User: The target is a bacterial protein annotated as containing a D-isomer specific 2-hydroxyacid dehydrogenase catalytic domain.

Target sequence: MAKPSPKTQIKLKVRIPRIIMDIRDADPTLLEKLEPGLETLDARIKVIGEGAETLPHVFSLEEAMEEADIWVVFSNKRPKDLKDIVMAGIVPVMLEGLHPAAENYNPSEESGNAFLFPRLSVWYIYGSLVRAIENFGFTYDWKTLTEHGKELAV

Starting minibinder: MEELREKIKKLLEVLEEFVPDPEVKELYEYVKTIYEKNPDISRSDLSGIRKSVRFFLEVYGLDPDDPEEARLYRALQEFASLDDEYR

The two are predicted to dock like this:
Amino acid sequence: MAKPSPKTQIKLKVRIPRIIMDIRDADPTLLEKLEPGLETLDARIKVIGEGAETLPHVFSLEEAMEEADIWVVFSNKRPKDLKDIVMAGIVPVMLEGLHPAAENYNPSEESGNAFLFPRLSVWYIYGSLVRAIENFGFTYDWKTLTEHGKELAV
Amino acid sequence: MEELREKIKKLLEVLEEFVPDPEVKELYEYVKTIYEKNPDISRSDLSGIRKSVRFFLEVYGLDPDDPEEARLYRALQEFASLDDEYR
Repeated sequence: MAKPSPKTQIKLKVRIPRIIMDIRDADPTLLEKLEPGLETLDARIKVIGEGAETLPHVFSLEEAMEEADIWVVFSNKRPKDLKDIVMAGIVPVMLEGLHPAAENYNPSEESGNAFLFPRLSVWYIYGSLVRAIENFGFTYDWKTLTEHGKELAV
Repeated sequence: MEELREKIKKLLEVLEEFVPDPEVKELYEYVKTIYEKNPDISRSDLSGIRKSVRFFLEVYGLDPDDPEEARLYRALQEFASLDDEYR
């Protein structure tokens, strides 16, 4: 009955992305409208800012940045801490035009430094969020994306 | 073969018929933006569209027995059920 040989193949634990929904300086209604669509996403989601109280919150910026892979900006204003976010290796999902160096990720060319949406609306944000989650599973490409993200630290 | 782009184009044609509805208009504009800006639709772009369509179906309650809504419902349902062949 004994099986002396070790397993030759180990099933790796799949890590899901940790996502911060940043509604500081934003109308929480957009995130609240997204909530039904979030249930099907393979991600851990926490909120920073006031509103969307049905979702788990994080209450310090430092804690949020230690636990984040993806940072979704709901504001039409550049976060004051965007530099710190990208230098920590966190990838923004944000409105086009908030940073002049921001470039939407293009996996075919291995270019870009963020996931950009052209309008603050449910579908554009949700679509970009799904793109970010899907691309997180490609570890090599994700590392390149986080390195390019440092372009946003200026 | 551009089977994926053709399916997205057909979805856009149906969505466009319902654009006077503001909620359909927003979905239409999102899908159209992806279609027009990307000659090659990436896997993650497809996933974004599929999941957005599924989300729309779950939230906006189309009636498949209403003659006006049935065409939109079927187009959305067929697109949401596209699968693995576009990895």

Where do they meet?

Reply: The structures and outcomes here are all computed predictions, and none comes from an experiment. The binder's second and third helices lie against a mostly helical site, centred on the target's V122 to N135.

The binder's L27, Y30, S52, F55 and F56 gather around the target's W123, with F55 also reaching L34, P36 and G37. The binder's E29 forms a salt bridge with the target's R119, and E29 and T33 hydrogen-bond to Y124. Farther along, the binder's S44, D45 and S47 meet the target's R131, E134 and N135.

The best design so far, initially this one, is the template against which each candidate is compared.

User: How does S52E affect the binder's recognition of the target?

Reply: Predicted recognition suffers badly. The binder's S52, in helix 3, sits against the target's W123, and with glutamate there the complex cannot be modelled reliably. A longer, charged side chain probably fits poorly beside the indole ring.

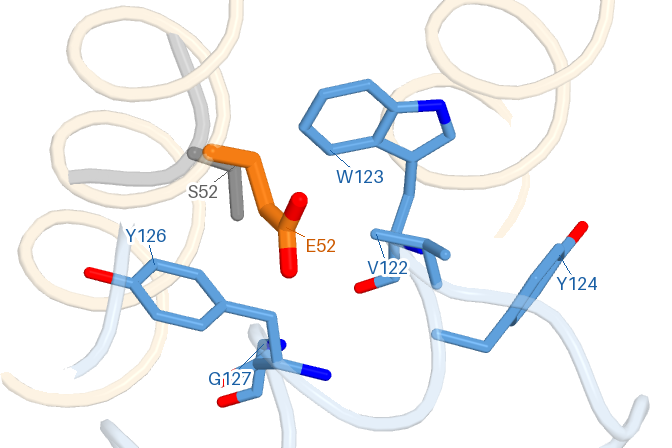
S52E is overlaid on the template's pose near the target's V122, W123, Y124, Y126 and G127, with the old side chain gray, the new one orange and target residues blue. Only one of the repeated predictions is pictured each time, with dashes for its possible hydrogen bonds; only those that persist from model to model count as bonds in the text.

User: If E23D were the only difference from the template, would binding remain the same?

Reply: No, it is predicted to decrease. This helix 2 residue only grazes the target's W123, as either glutamate or aspartate, so the contacts don't explain the loss.

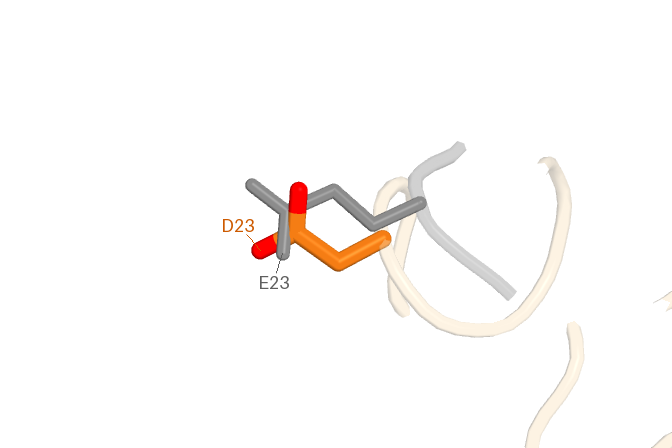
E23D is shown with no target residue near enough to draw.

User: Could E26R cost the binder some of its grip?

Reply: Yes, the predicted grip loosens sharply. The binder's E26, in helix 2, brushes the target's S121 and W123, while the arginine candidate has no dependable placement. Reversing the charge near the target's R119 may introduce repulsion.

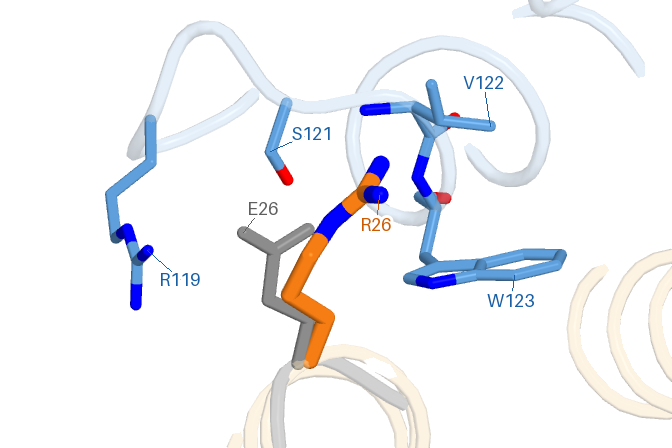
E26R is overlaid on the template's pose beside the target's R119, S121, V122 and W123.

User: What does E23P do to recognition?

Reply: Modelled recognition is far poorer, and the binder's position becomes uncertain. The original glutamate hardly touches the target's W123, so there is little direct contact to lose. Proline restricts the backbone and may disturb the start of helix 2, though that would not account for aspartate's milder loss.

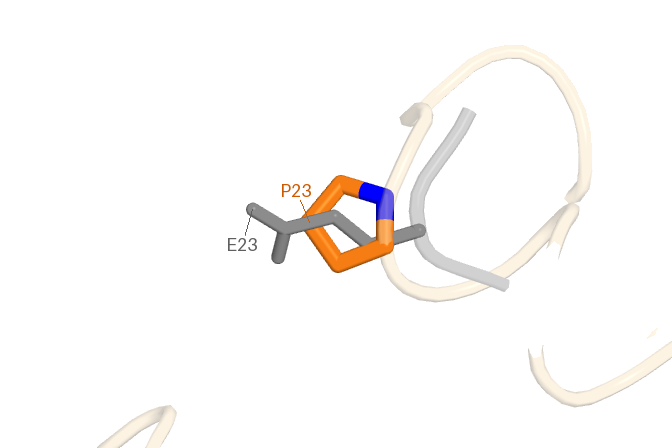
E23P is shown without target residues, as none lies close enough.

User: With F56R alone, would binding stay the same?

Reply: No, predicted binding falls steeply. The binder's F56, in helix 3, rests against the target's W123, and arginine leaves no trustworthy arrangement of the complex. Arginine can stack on tryptophan, but here it likely brings an unwelcome charge into a hydrophobic cluster.

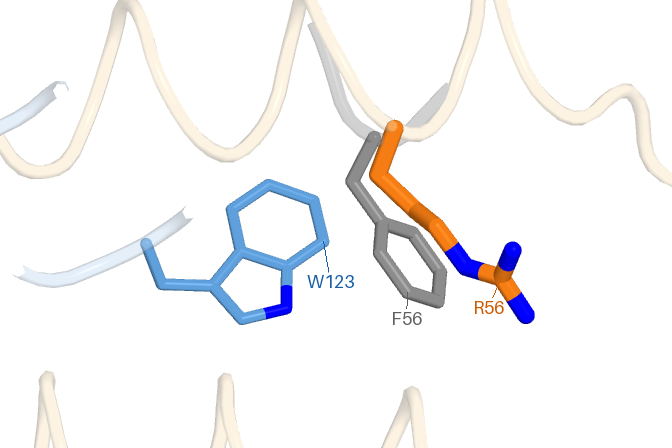
F56R is shown with the target's W123.

User: Could S47R weaken the grip?

Reply: Yes, the grip is expected to loosen. The binder's S47, in helix 3, touches the target's E134 and hydrogen-bonds to it. Arginine could in principle pair with that glutamate, yet the candidate cannot be placed with confidence. It may be too long for a gap that serine already spans.

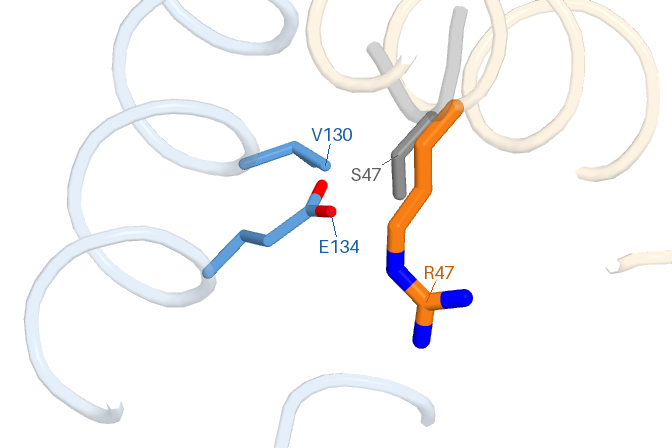
S47R is shown near the target's V130 and E134.

User: Can you explain the effect of D45Y on recognition?

Reply: Predicted recognition improves greatly. The binder's D45, in helix 3, forms a salt bridge with the target's R131. Tyrosine instead lies against R131 and hydrogen-bonds to N104 in a target loop. An aromatic ring suits arginine's flat, charged end, and together with the reach to the loop this seems to outweigh an exposed charge pair. D45Y joins the template.

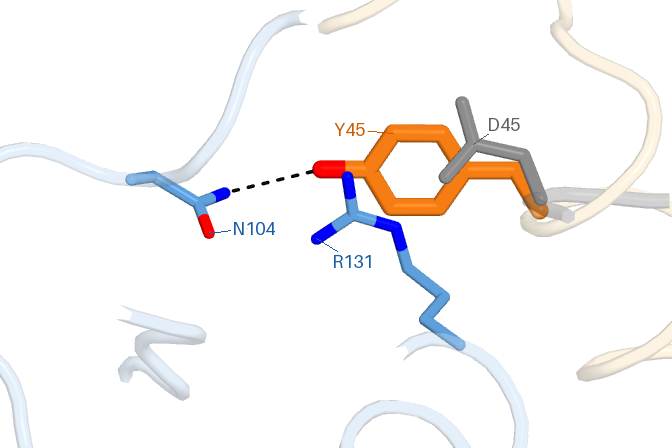
D45Y is shown with the target's N104 and R131.

User: If S44H is the only change to that template, does binding hold steady?

Reply: No, computed binding decreases. The binder's S44, in helix 3, touches the target's R131 and hydrogen-bonds to N135. Histidine keeps touching R131 and reaches Y105 and P107, but gives up the hydrogen bond. The added surface apparently does not repay the lost polar contact.

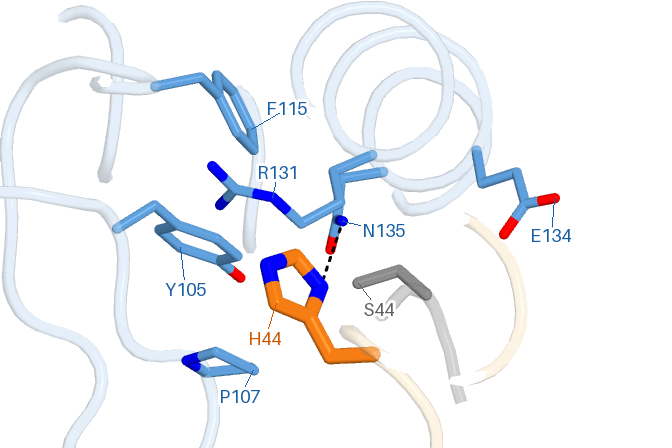
S44H is shown among the target's Y105, P107, F115, R131, E134 and N135.

User: Might G48S cost some grip?

Reply: Yes, the modelled grip loosens. The binder's G48, in helix 3, just skims the target's G127 and V130. Serine presses against both, and the binder's K51 gains a salt bridge with the target's E134. The loss despite these gains suggests that the helices approach too closely here to welcome a side chain.

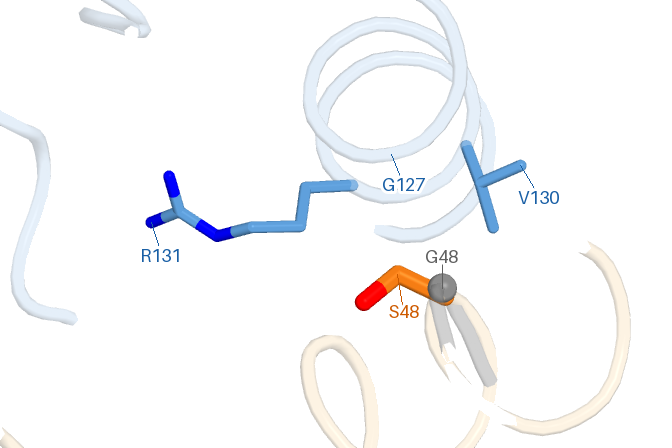
G48S is shown facing the target's G127, V130 and R131.

User: How does recognition respond to K37R?

Reply: It is predicted to improve. The binder's K37, in helix 2, has no lasting contact with the target. Arginine forms a salt bridge with the target's E96 and leans on P118, both in loops, although the binder's F55 loses touch with the target's V122. Since the charge is unchanged, arginine's longer reach and broader tip probably make the difference. The template now carries D45Y and K37R.

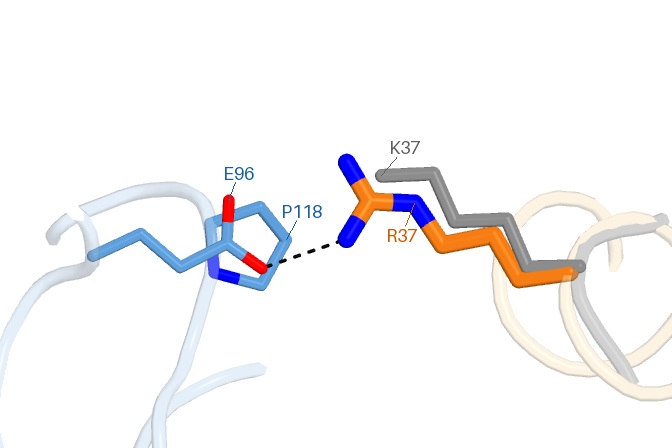
K37R is shown with the target's E96 and P118.

User: Would binding be unchanged with just Y45K?

Reply: No, a large decrease is predicted. The binder's Y45 lies against the target's R131 and hydrogen-bonds to N104, whereas lysine yields no reliable binding arrangement. It removes the ring and puts a positive charge beside arginine, which likely repels it.

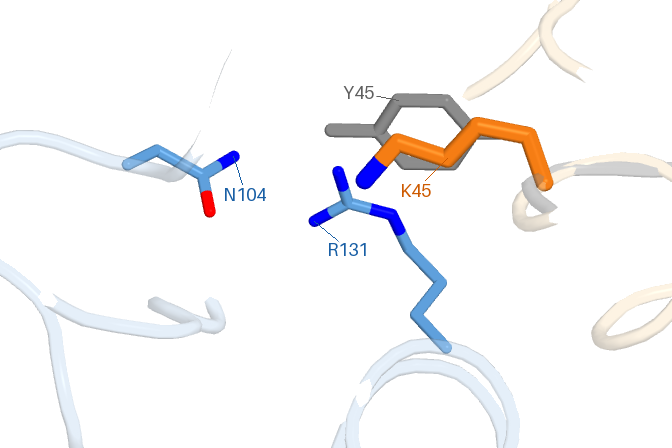
Y45K is overlaid on the template's pose beside the target's N104 and R131.

User: Could Y45F loosen the grip?

Reply: Yes, the predicted grip loosens, though less than with lysine. Phenylalanine still rests on the target's R131 but cannot hydrogen-bond to N104. Because only the hydroxyl is removed, this suggests that the hydrogen bond contributes to tyrosine's advantage.

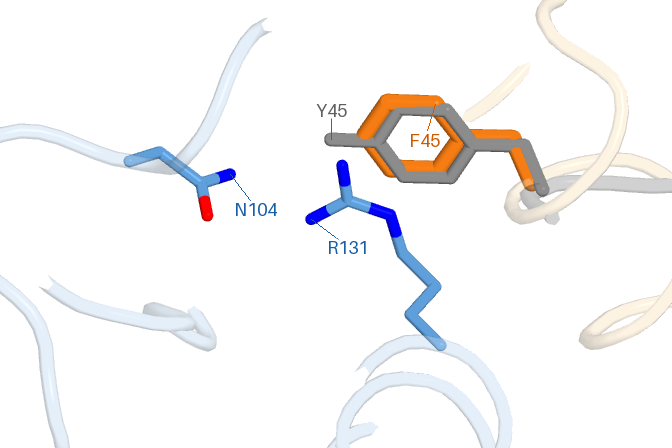
Y45F is shown with the target's N104 and R131.

User: What is the effect of S52Q on recognition?

Reply: Computed recognition suffers severely. In place of serine's close contact with the target's W123, glutamine leaves the whole pose in doubt. It is neutral and about the size of glutamate, so the two results together point to limited room more than to charge.

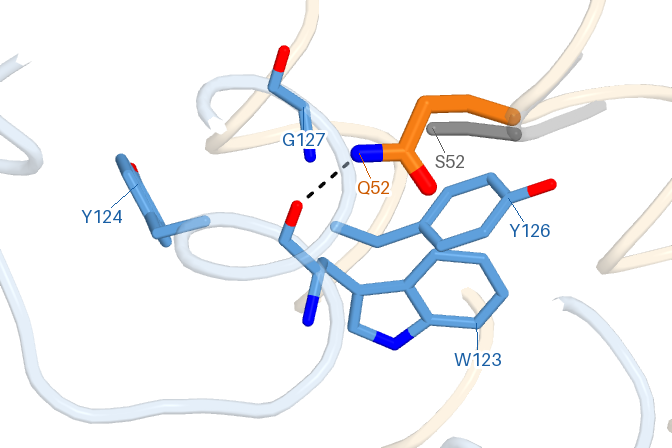
S52Q is shown near the target's W123, Y124, Y126 and G127.

User: If L27V were the sole difference, would binding remain the same?

Reply: Yes, predicted binding is about the same. Both leucine and valine at this helix 2 position contact the target's W123, so a smaller hydrophobic side chain appears sufficient. With no clear gain, the template keeps leucine.

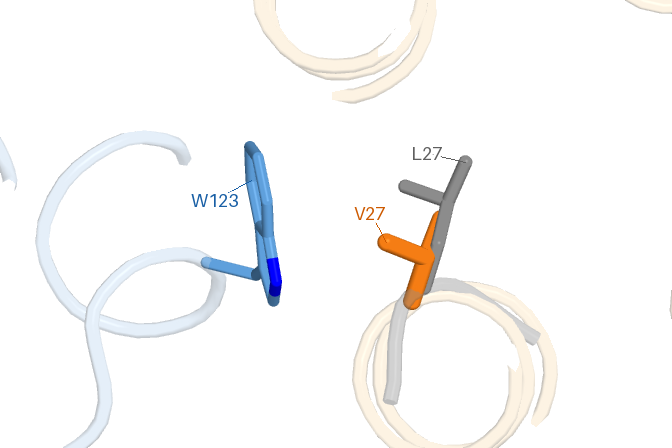
L27V is shown beside the target's W123.

User: Could Y30Q take away some grip?

Reply: Yes, the expected grip is much looser. The binder's Y30, in helix 2, covers the target's W123, Y124 and G127. Glutamine still touches W123 and Y124 and adds a hydrogen bond to the W123 backbone, but no longer reaches G127.

Elsewhere, the binder's L27 leaves the target's W123, R37 leaves P118, and S44 loses a hydrogen bond it makes to R131 in this template. The broad ring probably helps seat the whole interface.

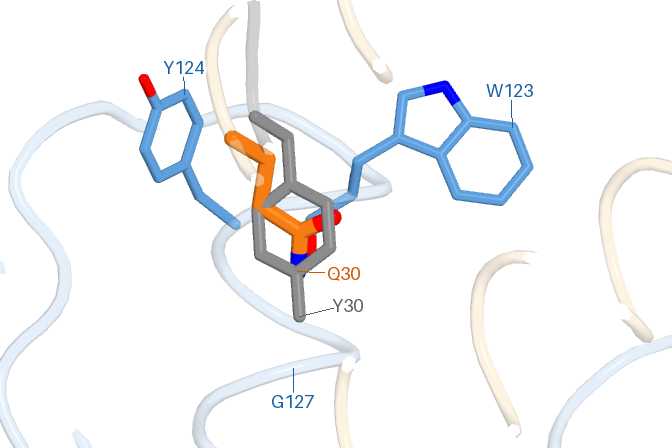
Y30Q is shown with the target's W123, Y124 and G127.

User: How does S44D bear on recognition?

Reply: Modelled recognition improves. The binder's S44 hydrogen-bonds to the target's R131 and N135. Aspartate keeps the N135 bond, fits against both residues and forms a salt bridge with R131, although the binder's S47 loses its hydrogen bond to the target's E134. Unlike histidine, this short acid preserves the link to N135 while complementing the arginine, which plausibly explains the gain. S44D is carried forward with D45Y and K37R.

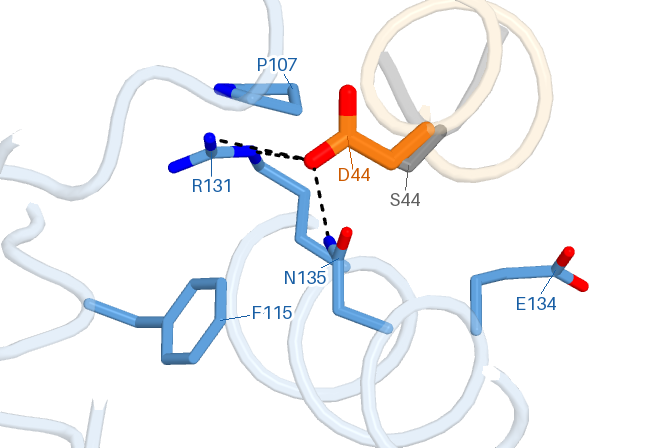
S44D is shown among the target's P107, F115, R131, E134 and N135.

User: With only L46A changed, would binding stay as it is?

Reply: Yes, it is predicted to stay much the same. Neither leucine nor alanine at this helix 3 position makes a persistent contact with the target, and both suit a helix. The template retains leucine.

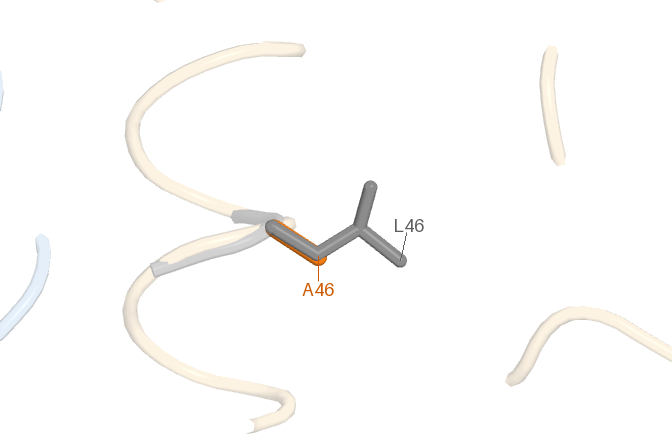
L46A is shown with no target residue within drawing range.

User: Could K51F cost the binder any grip?

Reply: No, the computed grip stays about as before. In this template the binder's K51, in helix 3, touches the target's V130. Phenylalanine adds L41 and Y126, and the binder's S47 regains its hydrogen bond to the target's E134. The ring suits those hydrophobic neighbours, and the contacts don't explain why no benefit follows. Lysine stays.

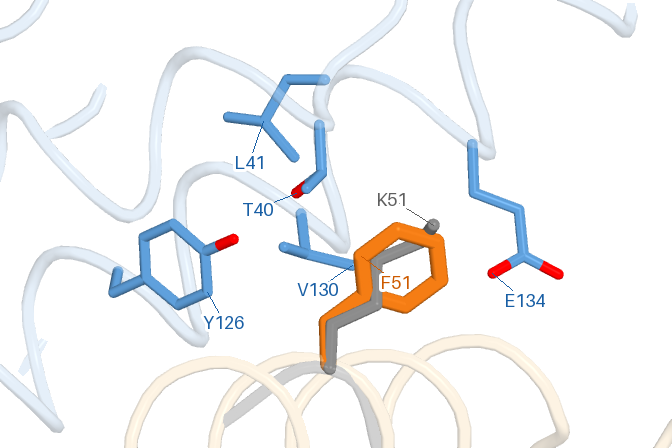
K51F is shown near the target's T40, L41, Y126, V130 and E134.

User: Which design is best overall?

Reply: The template carrying K37R, S44D and D45Y. Its predicted binding is far better than the starting design's, and its interface is modelled with confidence. In this complex the binder's Y45 hydrogen-bonds to the target's R131 as well as N104, and the binder's V59 touches the target's P36.

Final sequence: MEELREKIKKLLEVLEEFVPDPEVKELYEYVKTIYERNPDISRDYLSGIRKSVRFFLEVYGLDPDDPEEARLYRALQEFASLDDEYR

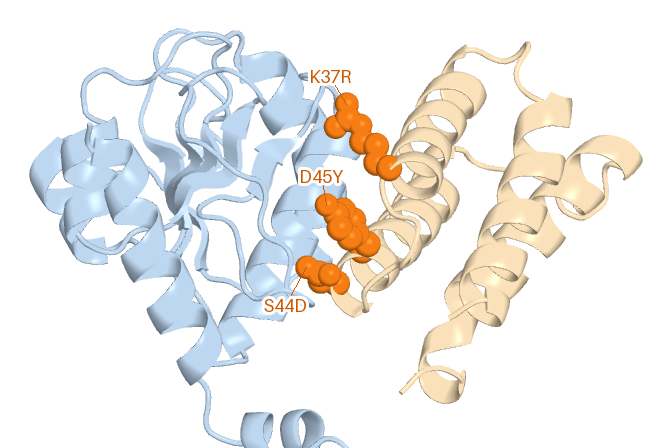
The whole final complex shows the target in pale blue and the binder in pale orange, with side chains that differ from the start as orange spheres.

User: What does this target want from a binder?

Reply: The predictions favor a hydrophobic cluster around the target's W123, with aromatic rings at binder positions 30 and 56, leucine or valine at 27, and a small serine at 52. The binder's F55, E29 and T33 also hold contacts, but no candidate tests them.

Around that core, they favor aspartate at binder position 44 for the target's R131 and N135, tyrosine at 45 for R131 and N104, and arginine at 37 for E96 and P118. Binder positions 46 and 51 tolerate the substitutions tried.

They disfavor extra bulk at binder positions 47, 48 and 52, histidine at 44, and positive charge at 26, 45 or 56. Glutamate also beats both alternatives at 23, despite its marginal contact. Added contacts alone do not ensure stronger predicted binding: the favored side chains appear to match their partners' chemistry while leaving the helices room to sit close.